The starting design was a nanobody modelled against a transposase IS200-like domain-containing protein, with all three CDRs and part of its framework resting on the target's strands and neighbouring loops.

Target: MNNQTMTEIYKNRYSAFNLHVHLVFITKYRKKILNDLHHKYFSEYVAEICKDFDAELKECNGEADHVHMLIQYPPTVQLSKLVNNLKSVTSRRMRNEFLDLRGSYAKPVLWSRSYFAGSCGGASLDIIKNYIQNQQG

Starting binder: QVQLAETGGGLVQPGGARTLSCAASESVSSMLPVGWYRQAPGKPRELVAEIFMSGYLEYGDSLKGRFTISRDNAANTVNLQMNNLAPEDTALYYCNALVLEDAEVRQYWGQGTQVTVSS

Predicted structure:
Amino acid sequence: MNNQTMTEIYKNRYSAFNLHVHLVFITKYRKKILNDLHHKYFSEYVAEICKDFDAELKECNGEADHVHMLIQYPPTVQLSKLVNNLKSVTSRRMRNEFLDLRGSYAKPVLWSRSYFAGSCGGASLDIIKNYIQNQQG
Amino acid sequence: QVQLAETGGGLVQPGGARTLSCAASESVSSMLPVGWYRQAPGKPRELVAEIFMSGYLEYGDSLKGRFTISRDNAANTVNLQMNNLAPEDTALYYCNALVLEDAEVRQYWGQGTQVTVSS
């Protein structure tokens, strides 16, 4: 699968697609616990998981109480499985790497059970990408 | 620009009940979460309850059982029912929302409504 700019169609032998999702995860109890280093590691973990799903992390940022992701994915990806894996793996890896995150909760959690997923396409992608890039704090 | 307006605060006797209402200028069903925070004197602001776009409810770590949040789409309000109030519930209560606007997530706060629990 070839990665291209956000306005270009991705193709394989039998399909052409331009599928992106804007994901928002929010910290459990809306705690303001994420710092710049946390966001850096989160982005790296998400990028690794995306590769396992033949997807690509295009942008990733957030604030102290939430993270934003723009992910390009192929039509063969079941989005609910990608999201469940992202939430589960990033929660575990972040809590293992950062004692301050592990100590923020009595239980082994990081994210609220609820999340946002929005589809996005051609014209809106540059706006979303710029917004996510500008959330580095 | 989202505007949030709280009502329902005031003086309450211990053991009493009160419902707070947050009226919003945009659809409450479209907010990523919308909910209630409180700040007691000398304490940090803390989550009381929030309701996600999905309808999933989340309560602050120590607040389960006495407080109930609900969303009224027809009235476009988010309501907090508080029961069995105690002096430690005395605080300024704020409505808060995260809203996705033009590919930005923006946070909005209301002005707050005071709840005072005293005999």

The binder's Leu32, Pro33, Phe52, Met53 and Leu100 covered a hydrophobic patch around target Ile26 and Phe116, while its Glu50 and Glu58 formed salt bridges with target Arg30 and Lys28, respectively. Numbering is sequential along each chain, not by antibody convention. Every structure and effect on binding was a computational prediction, not a measurement. Each variant was made from, and compared with, the best binder so far, called the template.

Glu58Arg+Ala103Gly altered a glutamate that met target Lys28 and Tyr29, and an alanine lying against target Ile127 and Ile128. The predicted binding outlook was strongly negative. No reliable pose emerged. Placing a positive charge beside Lys28 was a plausible cause, although the two mutations were not separated.

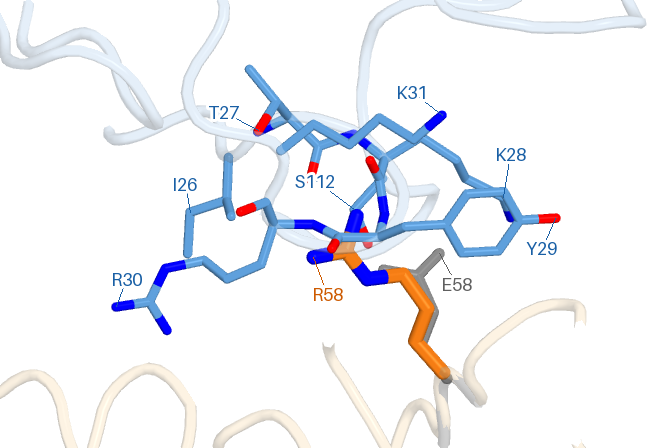
Glu58Arg overlaid on the template's pose near target Lys28 and Tyr29, with the old side chain gray, the new orange and target residues blue. The close-ups each come from a single predicted structure, whose polar contacts are dashed; the discussion ignores those that don't recur across predictions.

Tyr56Phe+Glu104Ala changed a ring resting on target Arg113 and Ser114, and a glutamate against target Tyr131. Under this variant, the computed interaction was essentially unaffected. Phe56 kept both contacts and Ala104 had no steady partner, suggesting that the hydroxyl and the glutamate contributed little.

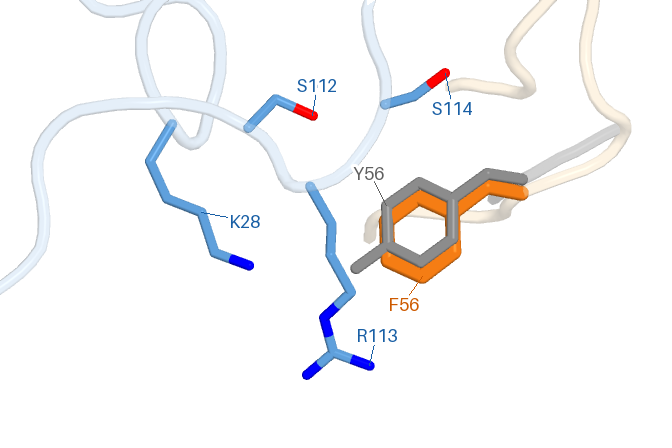
Tyr56Phe beside target Arg113 and Ser114.

Glu104Asp shortened that same neighbour of target Tyr131. The predicted outcome was no appreciable change. Asp104 only grazed target His68, and binder Phe52 lost contact with target Ser112. Position 104 again seemed peripheral.

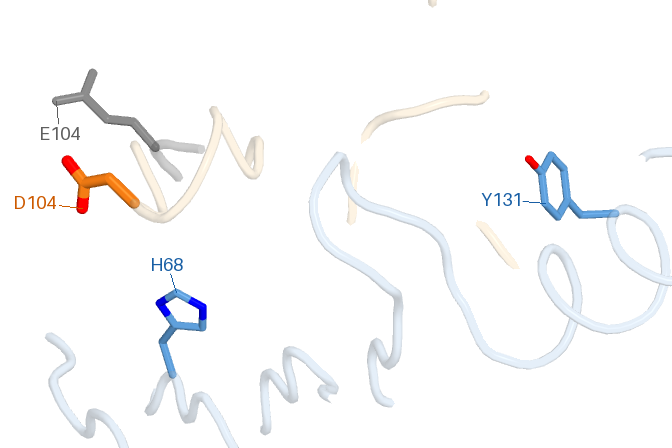
Glu104Asp with target His68 and Tyr131.

Ser54Thr+Ala103Asp replaced a serine hydrogen-bonded to target Ser114 and the alanine against target Ile127 and Ile128. The computed estimate was that binding weakened greatly. The binder could not be placed with confidence. A carboxylate among isoleucines may have been costly, or threonine's extra methyl may have disturbed the hydrogen bond.

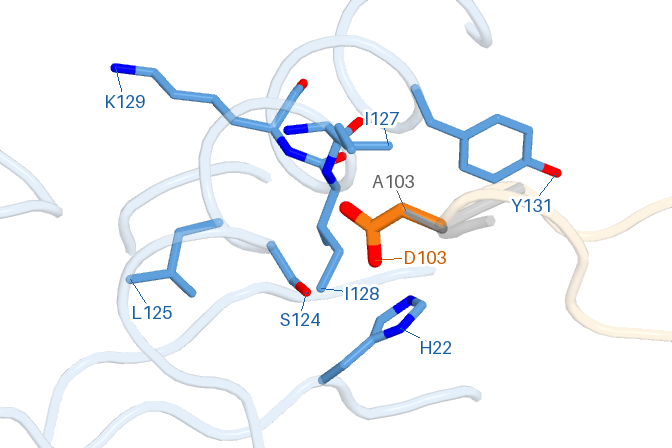
Ala103Asp overlaid on the template's pose near target Ile127 and Ile128.

Asp102Arg+Ala103Gly changed an aspartate that brushed target Ile127, together with the same alanine. Modelling indicated a stronger interface, and this variant became the template. Arg102 found no steady partner, while Gly103 lightly touched target His22 and His68. These contacts did not explain the gain, though glycine may have let CDR3 settle differently.

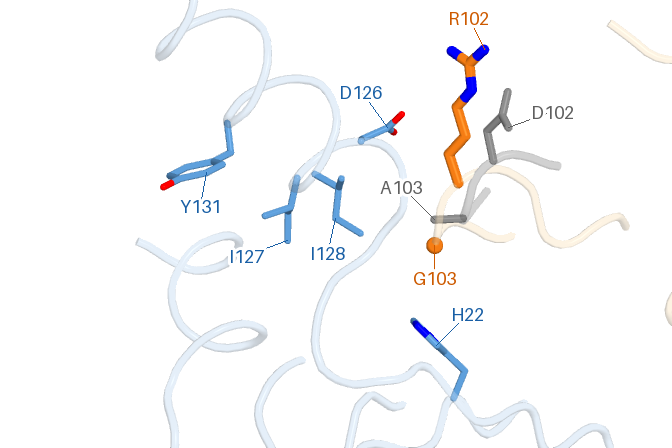
Asp102Arg+Ala103Gly with target His22, Ile127 and Ile128.

Leu32Ile reshaped a CDR1 side chain that now lay against target Val24 and Phe116. With it applied, predicted binding went up, and the mutation was kept. Ile32 retained both partners. Elsewhere, binder Leu100 reached target His22 and binder Gln107 hydrogen-bonded to target Glu63, but binder Glu104 approached the like-charged target Glu59 and binder Ser54 lost its hydrogen bond. Branching nearer the backbone probably suited the hydrophobic patch better.

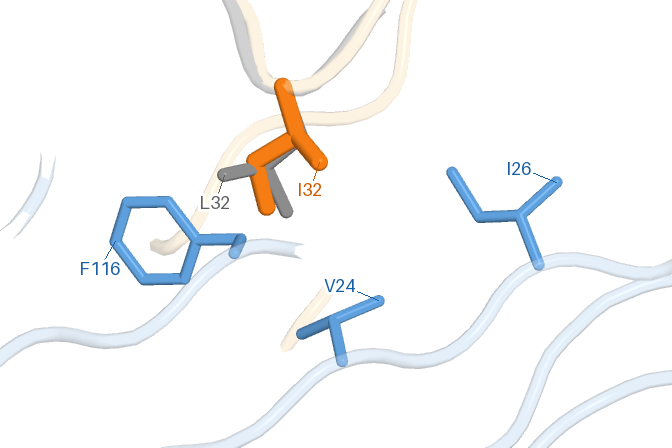
Leu32Ile near target Val24 and Phe116, with the earlier binder overlaid on the new pose.

Glu50Trp substituted a large aromatic group for the salt-bridge partner of target Arg30. The modelled outlook was strongly negative. The binder adopted a different pose, with Trp50 against target Phe116. Lost charge pairing, added bulk or both probably undid the original arrangement.

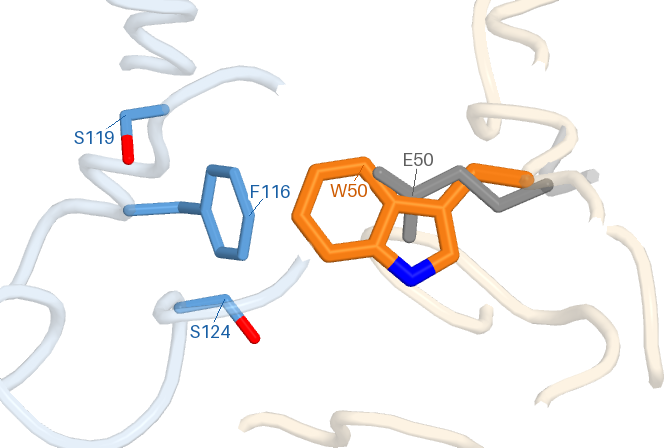
Glu50Trp near target Phe116, with the earlier binder overlaid on the new pose.

Pro33Leu+Glu104Arg changed the proline on target Ile26 and the glutamate near target Glu59. Under this variant, interaction was predicted to be favoured, and both mutations joined the template. Leu33 stayed on Ile26, and Arg104 made no lasting contact. Binder Gln107 gained a hydrogen bond to target Asp65, while binder Leu98 left target Ile26 and Arg30. Fuller hydrophobic packing or relief of charge repulsion could have accounted for the gain.

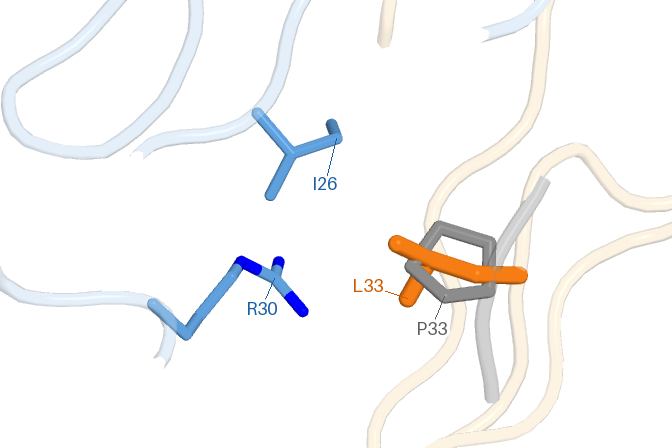
Pro33Leu beside target Ile26 and Arg30.

Met53Gln+Leu100Met altered two residues on target Phe116, the second also touching target His22. The computed outcome was an improvement, and the pair was carried forward. Both new residues kept those contacts. Binder Leu98 regained target Arg30, while binder Gln107 lost its bonds to target Glu63 and Asp65. Flexible methionine may have fitted the two rings better, but neither mutation's share was clear from this pair.

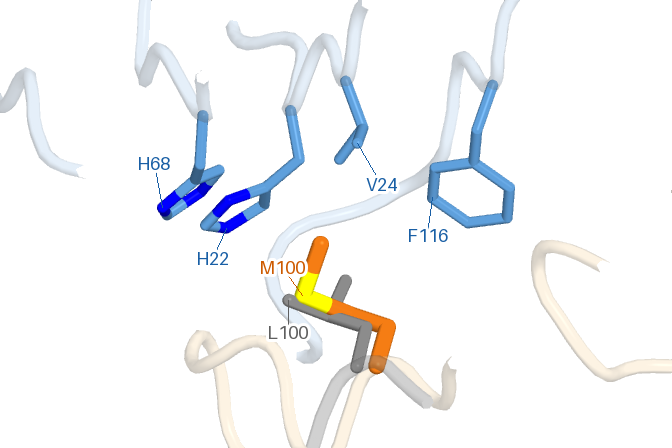
Leu100Met among target His22, Val24, His68 and Phe116.

Ser54Thr+Leu98Val changed the serine, once more bonded to target Ser114, and a leucine against target Arg30 and His66. The expectation from modelling was much weaker binding. Thr54 and Val98 only skimmed Ser114 and Arg30, respectively. Binder Ile32 also lost its packing with target Val24, and binder Glu58 with target Tyr29. Both variants containing Thr54 had fared badly, casting suspicion on it, but valine's shorter reach could also have mattered.

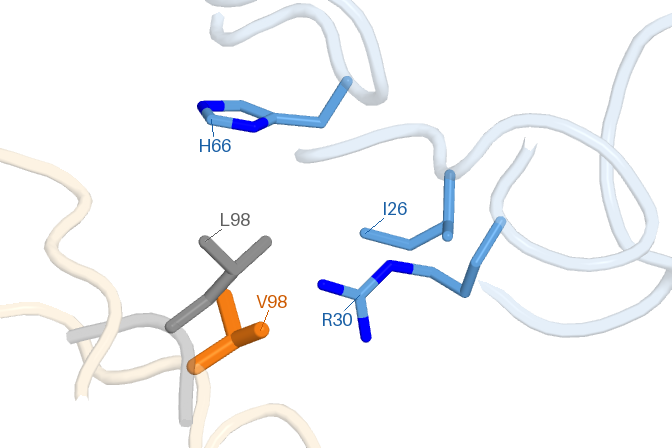
Leu98Val with target Ile26, Arg30 and His66.

Phe52Ser+Asn96Tyr replaced a ring spanning target Ile26, Ser112 and Ser114, and an asparagine hydrogen-bonded to target Arg30. Modelling indicated a far weaker interface, with no dependable pose. Removing the ring may have left a hollow, while tyrosine may have crowded Arg30.

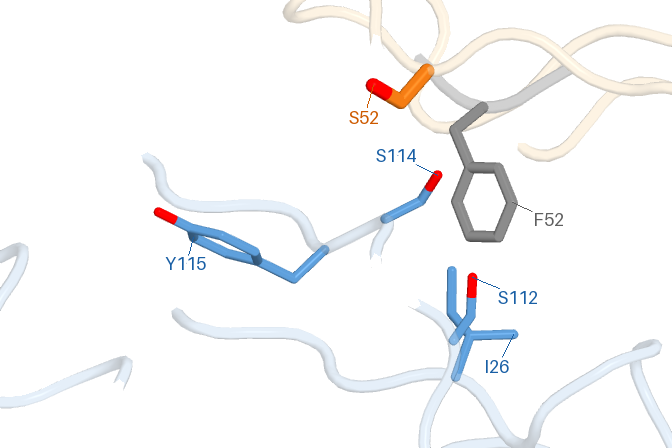
Phe52Ser with target Ile26, Ser112 and Ser114.

Glu101Gln+Gln107Ser altered a glutamate without a steady partner and a glutamine hydrogen-bonded to target Arg30. With these applied, predicted binding stayed about level. Gln101 remained free, Ser107 scarcely reached Arg30, and that arginine lost its salt bridge with binder Glu50 and its packing with binder Leu98. The contacts did not explain why these losses cost so little.

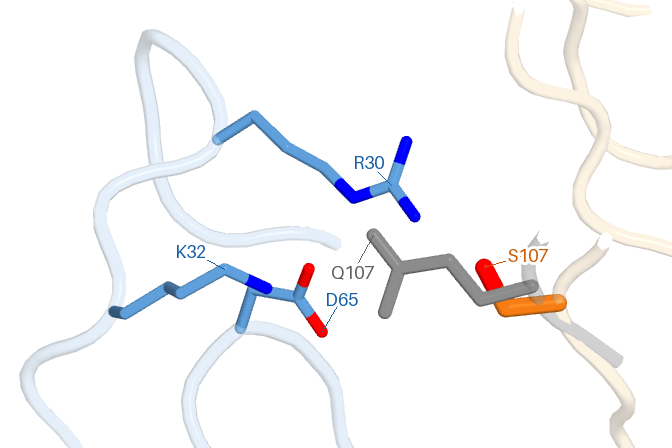
Gln107Ser near target Arg30, Lys32 and Asp65.

Ile32Gly+Leu33Phe changed the isoleucine on target Val24 and Phe116, and the leucine on target Ile26. The predicted outlook was strongly negative. No trustworthy pose was found. Stripping away one side chain while enlarging its neighbour probably spoiled the fit of CDR1 to the strands.

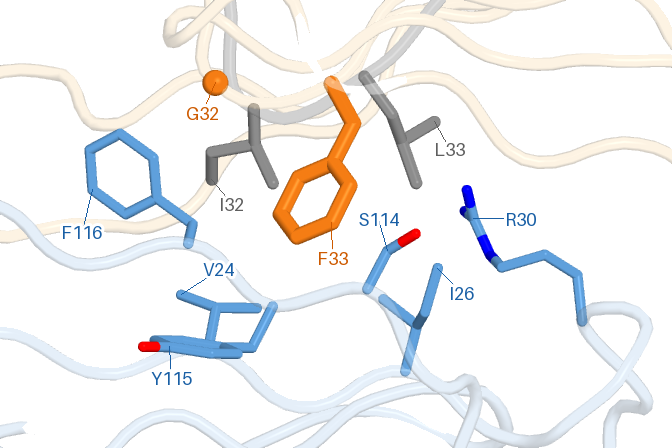
Ile32Gly+Leu33Phe with target Val24, Ile26 and Phe116.

Leu33Arg+Phe52Leu replaced two residues sharing target Ile26, the phenylalanine also meeting target Ser112 and Ser114. Under this variant, the computed interaction was heavily disfavoured, and the pose was uncertain. A charge on the hydrophobic patch and the loss of the broad ring were both plausible causes.

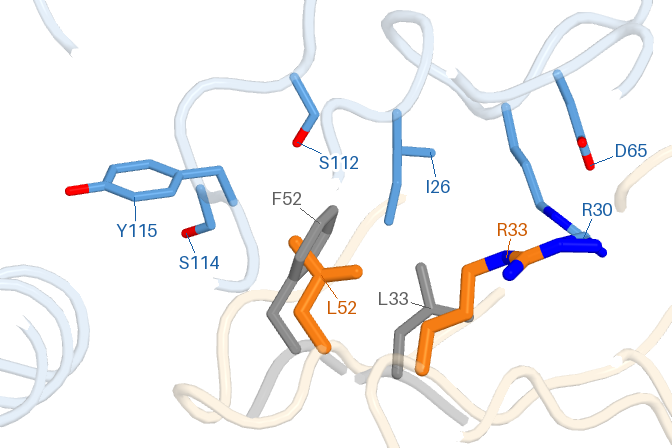
Leu33Arg+Phe52Leu near target Ile26, Arg30 and Ser114.

Gln53Met+Gln107Glu restored methionine at a contact with target Phe116 and put an acid in place of the amide bonded to target Arg30. The predicted outcome was little change, so the template stood. Met53 stayed on Phe116. Glu107 formed a salt bridge with Arg30, which also gained packing from binder Leu33 and Glu50, but the new acid lay near target Asp65. Attraction and repulsion may have cancelled.

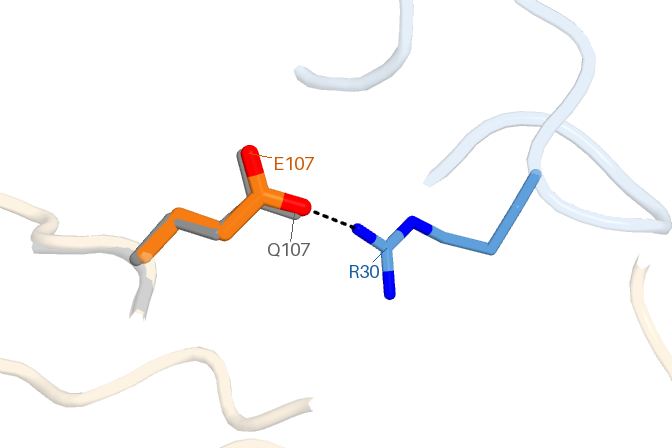
Gln107Glu beside target Arg30, with the earlier binder overlaid on the new pose.

Ile32Leu returned the original residue to the site on target Val24 and Phe116. The computed estimate was that binding weakened sharply. Leu32 held only Phe116, binder Ser54 lost its bond to target Ser114, and binder Glu58 no longer rested on target Tyr29. Together with the earlier forward mutation, this suggested that side-chain shape mattered here, beyond hydrophobicity alone.

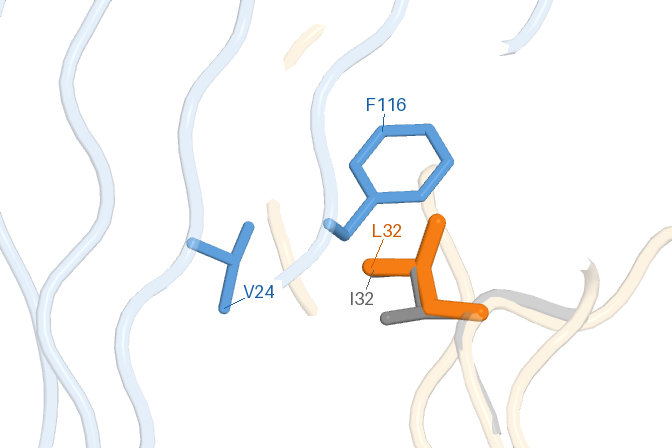
Ile32Leu near target Val24 and Phe116, with the earlier binder overlaid on the new pose.

The best design overall carried Leu32Ile+Pro33Leu+Met53Gln+Leu100Met+Asp102Arg+Ala103Gly+Glu104Arg. It was predicted to bind far better than the starting design, with a confidently modelled interface.

Final binder: QVQLAETGGGLVQPGGARTLSCAASESVSSMILVGWYRQAPGKPRELVAEIFQSGYLEYGDSLKGRFTISRDNAANTVNLQMNNLAPEDTALYYCNALVMERGRVRQYWGQGTQVTVSS

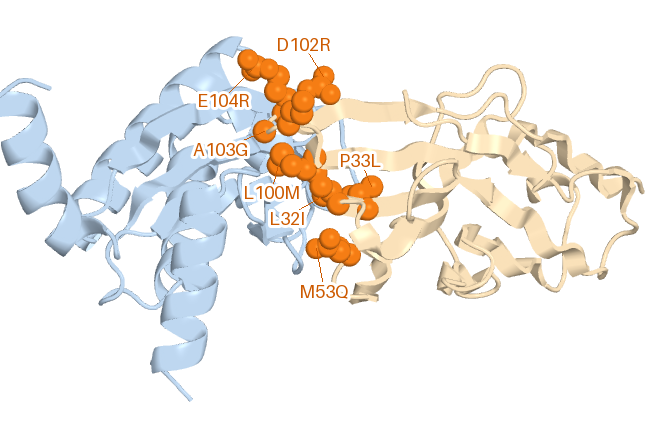
The final complex, with the target pale blue, the binder pale orange and side chains that differ from the start as orange spheres.

The predictions favoured a binder that covered target Val24, Ile26 and Phe116 with well-fitted hydrophobic side chains. The clearest preference was isoleucine over leucine at binder position 32; support for Leu33, Phe52 and Met100 came only from paired mutations. Around this core, the favoured binder met the target's basic loop with acids, Glu58 for target Lys28 and Glu50 for target Arg30. Its Tyr37, Asn96, Leu98 and Gln107 further enclosed that arginine, while a small hydroxyl side chain at 54 and an aromatic ring at 56 faced target Ser114.

Binder positions 53, 101, 104 and 107 tolerated the substitutions tried. The predictions argued against tryptophan at 50 and, with the uncertainty of paired mutations, against positive charge at 33 or 58, an acid at 103, threonine at 54, bulky rings at 33 or 96, and smaller side chains at 32, 52 or 98.